The binder covers a largely helical surface of a eukaryotic ADF-H domain-containing protein. Acidic side chains flank a patch made of cysteine, glycine and phenylalanine, and a later stretch of the chain adds an alanine, a leucine and a lysine.

Target sequence: MASGVALTDECLNVYLDLQSKKKYRYILYKLSDDFKEIVVDFAAPRDDSEDVKEAYDEFCGKLFAAENAGQGRYGVFDVHYQVDSRELDKVVFITWVTDSLPIKQKMLYASSNKALRAKMTGIHTEIQCNDASDLKLENVIAKCRQKSYE

Starting nanobody (VHH) sequence: EVQLVESGGGLVQPGGSLRLSCAASGFDFRYYRMSWVRQAPGKGLEWIGRINYLGDTDYNPSLKSLVTISRDNSKNTLYLQMNSLRAEDTATYYCARQNSPKYYKGLAGLDYWGQGTTVTVSS

With each chain numbered sequentially, the target's patch comprises Cys60, Gly61 and Phe64, with Glu54, Asp57 and Glu58 on one side and Glu67 and Asn68 on the other. Ala132, Leu135 and Lys136 belong to the same site. All structures and outcomes here are computed rather than measured, and may be mistaken.

Each variant is made from the best design so far, called the template, and compared with it. The starting nanobody, which cannot be placed reliably on the target, is the initial template.

## Variant 1: threonine at 53

Tyr53→Thr replaces an aromatic side chain in the binder's CDR2 with a short, branched one that retains a hydroxyl. The tyrosine's partners are unknown at this stage. The variant scores below the template. Its placement is also uncertain, but the result suggests that a hydroxyl alone cannot stand in for tyrosine.

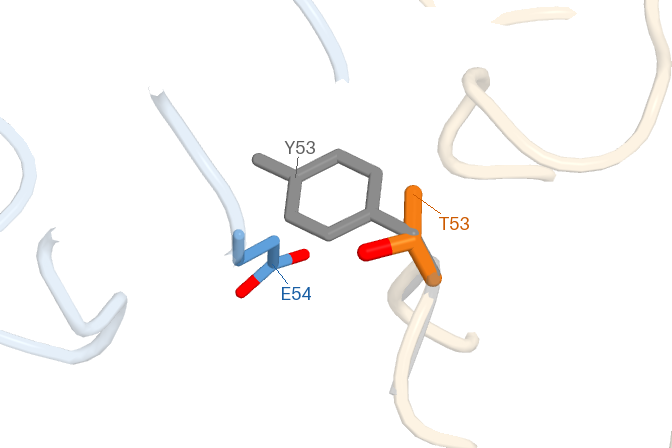
Tyr53→Thr near target Glu54, with the old binder laid onto the new pose, the old side chain in gray, the new one in orange and the target residue in blue. Each close-up shows one of several predicted models, with close polar atoms joined by dashes; the text follows the consensus of the predictions, so the two can differ.

## Variant 2: arginine at 52

Asn52→Arg puts a long cation in place of a small CDR2 amide whose contacts are undefined. This design scores below the template. No dependable binding mode emerges, so adding positive charge here appears insufficient to engage the acidic surface.

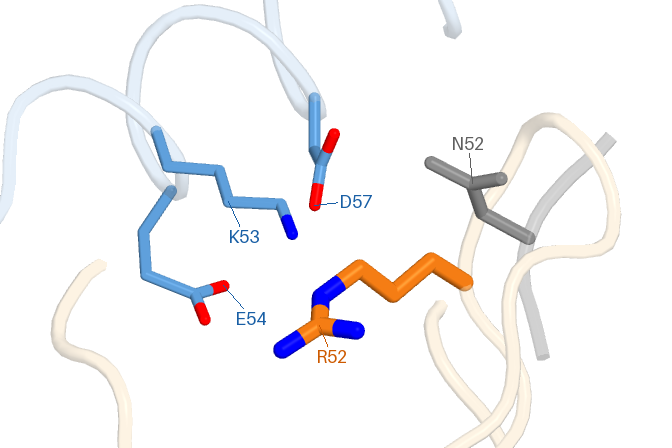
Asn52→Arg with target Lys53, Glu54 and Asp57.

## Variant 3: glycine at 31

In CDR1, Tyr31→Gly removes a side chain that has no assigned partner. The result scores below the template, and the complex stays ill defined. Glycine offers less packing surface and loosens the backbone, and either could account for the loss.

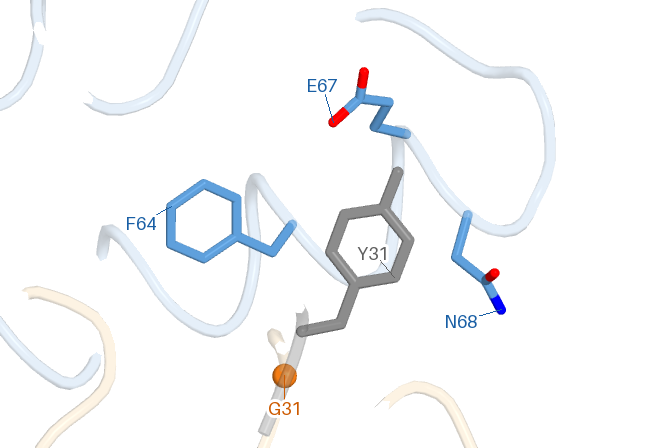
Tyr31→Gly with target Phe64, Glu67 and Asn68.

## Variant 4: histidine at 52

Asn52→His exchanges the CDR2 amide, still without known contacts, for an imidazole ring. Histidine scores below asparagine. No interactions can be read with confidence, but the two larger replacements together suggest that this position suits a compact polar residue.

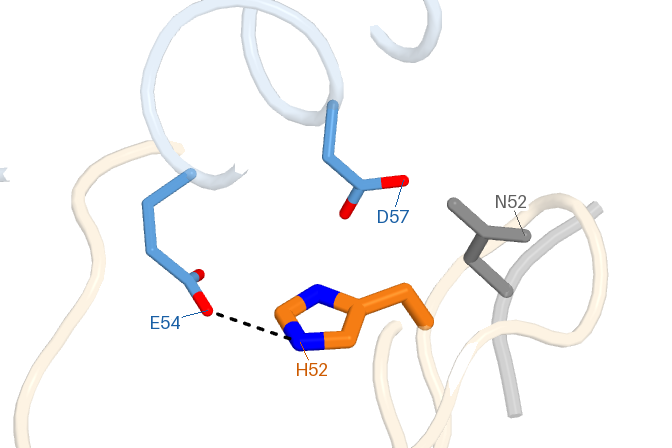
Asn52→His beside target Glu54 and Asp57.

## Variant 5: glutamate at 57, aspartate at 103

Thr57→Glu/Tyr103→Asp adds carboxylates to CDR2 and CDR3, replacing residues whose partners are unresolved. The pair scores below the template, with no settled pose. Repulsion from the acidic site and loss of the aromatic ring are both plausible causes, though this variant alone cannot separate the substitutions.

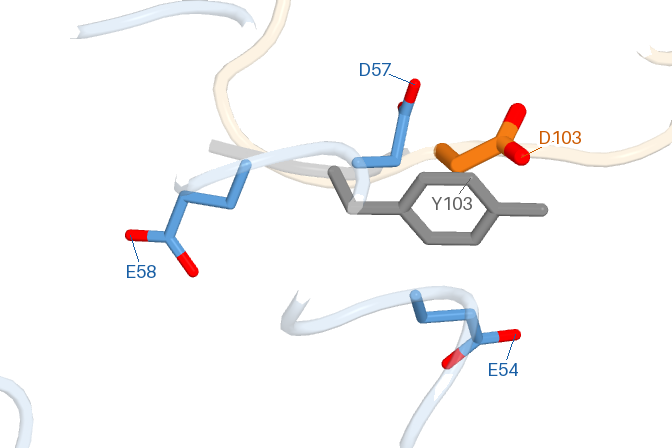
Tyr103→Asp with target Glu54, Asp57 and Glu58.

## Variant 6: leucine at 53

Tyr53→Leu trades the CDR2 tyrosine, its contacts undetermined, for an aliphatic side chain. The leucine variant scores below the template. Its orientation remains doubtful, and the tentative inference is that hydrophobicity alone does not replace a flat ring.

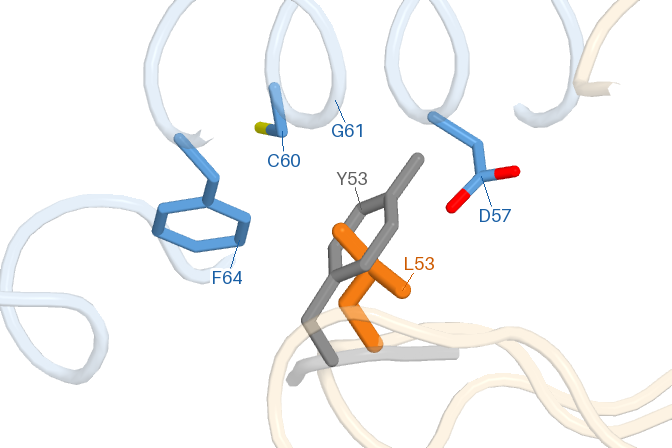
Tyr53→Leu with target Asp57, Cys60, Gly61 and Phe64.

## Variant 7: glutamate at 57

Thr57→Glu now appears alone, at a CDR2 position with no established partner. It scores about level with the template and is not carried forward. The pose is still unresolved, but tolerance of this glutamate points to Tyr103→Asp as the likely liability in variant 5.

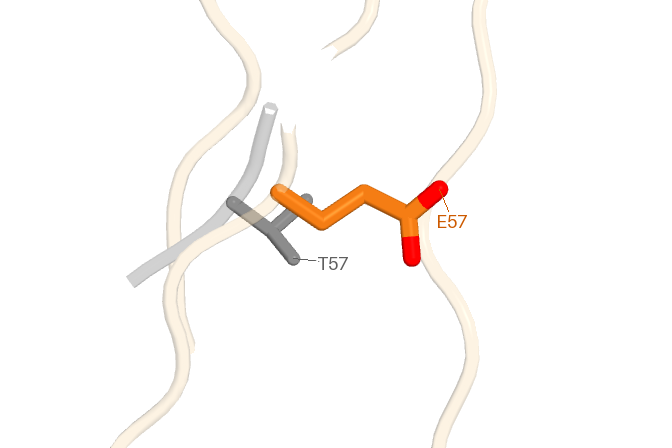
Thr57→Glu, with no target residue close enough to be drawn.

## Variant 8: valine at 53

Tyr53→Val installs a small, β-branched hydrocarbon in CDR2, where the tyrosine's contacts remain unknown. Valine scores below tyrosine and yields no trustworthy placement. Like threonine and leucine, it lacks a broad aromatic face, which may be what the position needs.

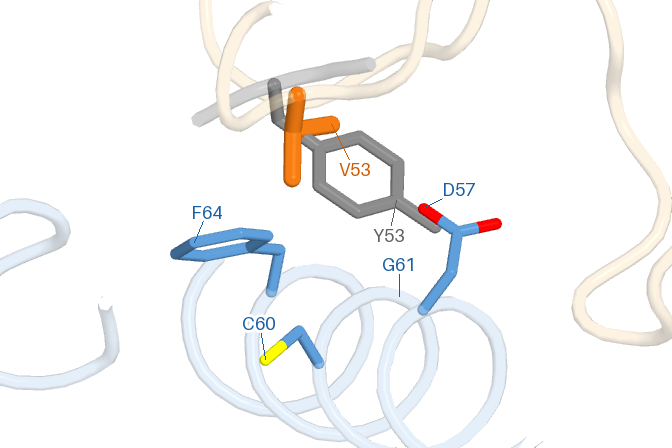
Tyr53→Val with target Asp57, Cys60, Gly61 and Phe64.

## Variant 9: arginine at 103

Tyr103→Arg gives CDR3 a positive charge in place of a ring with no defined partners. The variant scores below the template and cannot be placed with confidence. Since neither charge has helped here, the tyrosine's shape probably matters more than electrostatics.

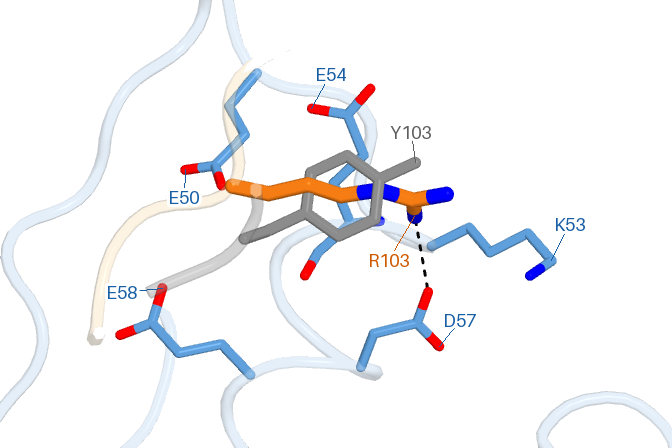
Tyr103→Arg with target Glu50, Lys53, Glu54, Asp57 and Glu58.

## Variant 10: serine at 28

Asp28→Ser replaces a CDR1 carboxylate of unknown contacts with a small neutral side chain. This variant scores above the template and takes its place.

The nanobody now has a well-defined pose, in which Ser28 only grazes target Asn68. So light a contact is unlikely to explain the gain. More probably, removing a negative charge eases the approach of CDR1 to the region around target Glu67.

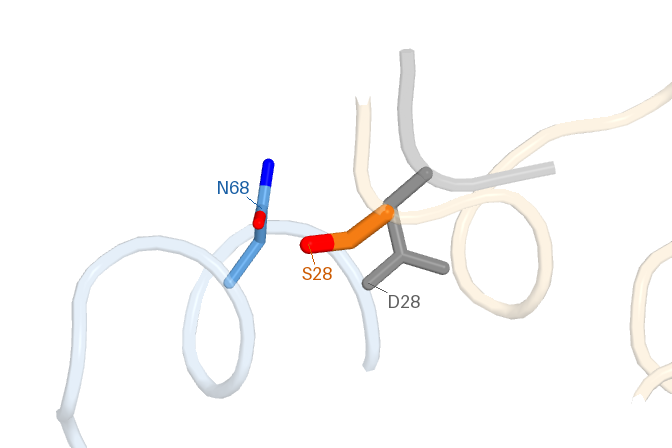
Asp28→Ser beside target Asn68.

## Variant 11: histidine at 31, aspartate at 52

Tyr31→His/Asn52→Asp alters two contact residues of the Ser28 template. Binder Tyr31 lies against target Phe64, Glu67 and Asn68, while binder Asn52 hydrogen-bonds to target Asp57. The variant scores far below the template.

The defined pose disappears. Aspartate would set a carboxylate against target Asp57 where an amide could donate a hydrogen bond, and histidine offers less surface than tyrosine. Either change, or both, may be responsible.

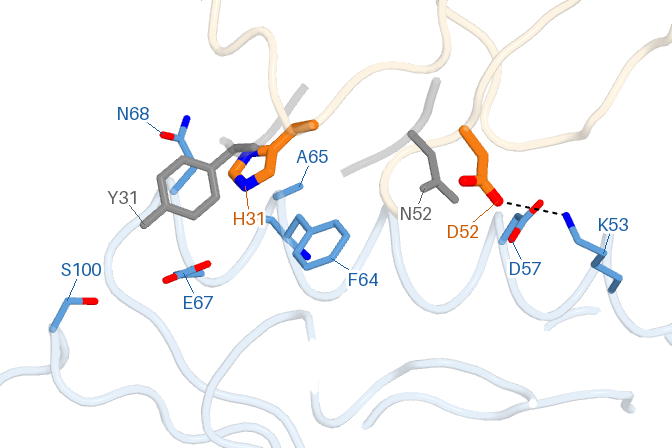
Tyr31→His/Asn52→Asp with target residues including Asp57, Phe64, Glu67 and Asn68.

## Variant 12: phenylalanine at 53

Tyr53→Phe removes only a hydroxyl. In the template, this tyrosine hydrogen-bonds to the backbone of target Asp57 and Gly61 and rests on Cys60, Gly61 and Phe64. Phenylalanine scores above tyrosine and joins Ser28 in the template.

The hydrogen bonds are gone, but the ring still covers target Gly61 and Phe64, and binder Leu54 gains contact with target Lys136. A glycine leaves a shallow opening on a helix, well suited to a flat ring, which would explain the losses with threonine, leucine and valine. The hydroxyl's bonds may not repay the cost of taking it out of water.

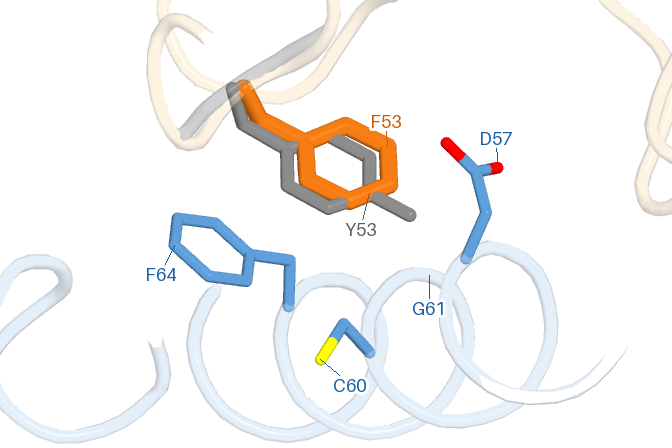
Tyr53→Phe with target Asp57, Cys60, Gly61 and Phe64.

## Variant 13: aspartate at 50

Arg50→Asp reverses the charge of a CDR2 residue that forms a salt bridge with target Asp57. The resulting design scores far below the template.

Asp50 finds no lasting partner on the target. Binder Asp58 also loses its salt bridge to target Lys53, and binder Tyr103 loses both its packing against target Asp57 and a backbone hydrogen bond with target Glu58. Turning attraction into repulsion probably unsettles this whole side of the interface.

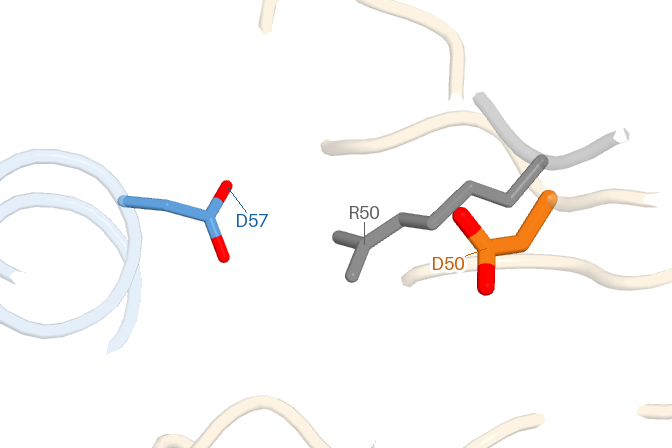
Arg50→Asp with target Asp57.

## Variant 14: isoleucine at 29, aspartate at 99

Phe29→Ile/Asn99→Asp changes a residue in CDR1 and another in CDR3, neither in persistent contact with the target. The pair scores far above the template, and both substitutions are carried forward.

The new residues make no stable target contact either. Elsewhere, binder Tyr31 gains a hydrogen bond to target Glu67, binder Pro101 settles against target Lys62, and binder Lys105 forms a salt bridge with target Glu54. The bridge from binder Asp58 to target Lys53 is lost. An indirect effect on loop shape seems likely, but neither substitution can be credited separately.

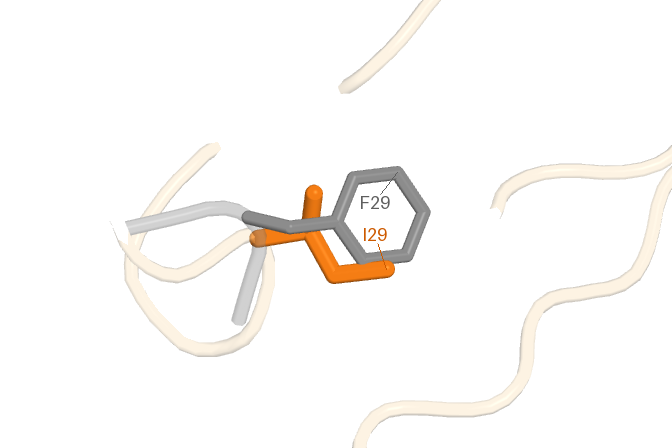
Phe29→Ile, with no target residue near enough to be shown.

## Variant 15: leucine at 53, histidine at 105

Phe53→Leu/Lys105→His changes CDR2 and CDR3 together. In the current template, Phe53 sits on target Cys60, Gly61 and Phe64, and Lys105 pairs with target Glu54. The variant scores below the template.

Leu53 still reaches target Gly61 and Phe64 but not Cys60, and the shorter, mostly neutral His105 keeps no regular target contact. Reduced packing and the missing salt bridge may both contribute.

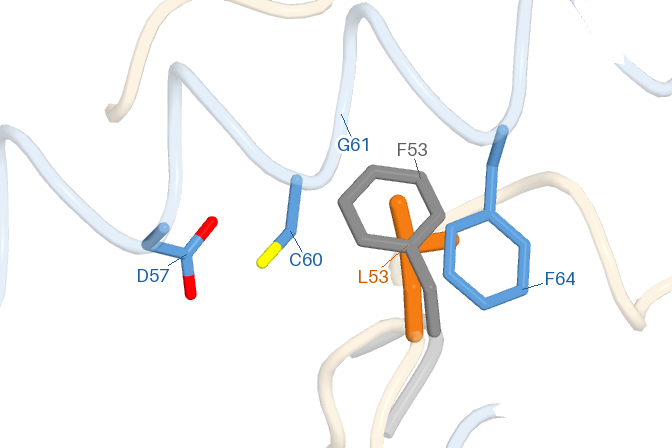
Phe53→Leu with target Asp57, Cys60, Gly61 and Phe64.

## What the target asks of a binder

The best design is variant 14, which carries Asp28→Ser/Phe29→Ile/Tyr53→Phe/Asn99→Asp. It scores far above the starting nanobody, and its interface is predicted with confidence.

Final sequence: EVQLVESGGGLVQPGGSLRLSCAASGFSIRYYRMSWVRQAPGKGLEWIGRINFLGDTDYNPSLKSLVTISRDNSKNTLYLQMNSLRAEDTATYYCARQDSPKYYKGLAGLDYWGQGTTVTVSS

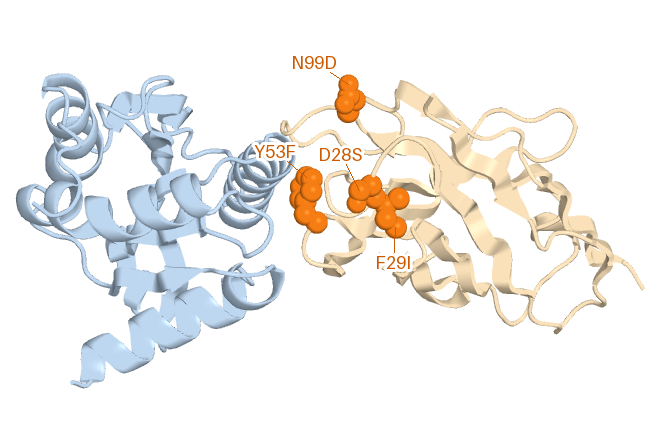
The whole final complex, with the target in pale blue, the binder in pale orange and the side chains that differ from the start as orange spheres.

The predictions favor aromatic and hydrophobic cover for the patch around target Phe64. Binder Phe53 lies over target Cys60, Gly61 and Phe64, while binder Leu54 reaches target Phe64, Ala132, Leu135 and Lys136. Binder Tyr31 spans target Phe64, Glu67 and Asn68. In CDR3, Pro101 meets target Gly61 and Lys62, and Tyr103 rests against target Glu54 and Asp57.

Around this core they favor complementary charges and hydrogen-bond donors. Binder Arg30, Arg33 and Lys105 pair with target Glu67, Asp57 and Glu54, respectively, and binder Asp56 pairs with target Lys136. The compact amide of binder Asn52 hydrogen-bonds to target Asp57. Arginine is strongly preferred to aspartate at binder position 50, although its salt bridge is not among the final contacts. Away from the main contacts, the binder does better with neutral Ser28 and with Ile29 and Asp99 together.

The predictions disfavor nonaromatic residues at binder position 53, bulkier residues at 52, loss of the tyrosines at 31 and 103, and carboxylates facing the acidic stretch around target Asp57. Negative charge appears acceptable where it stays clear of the target, as at binder positions 57 and 99.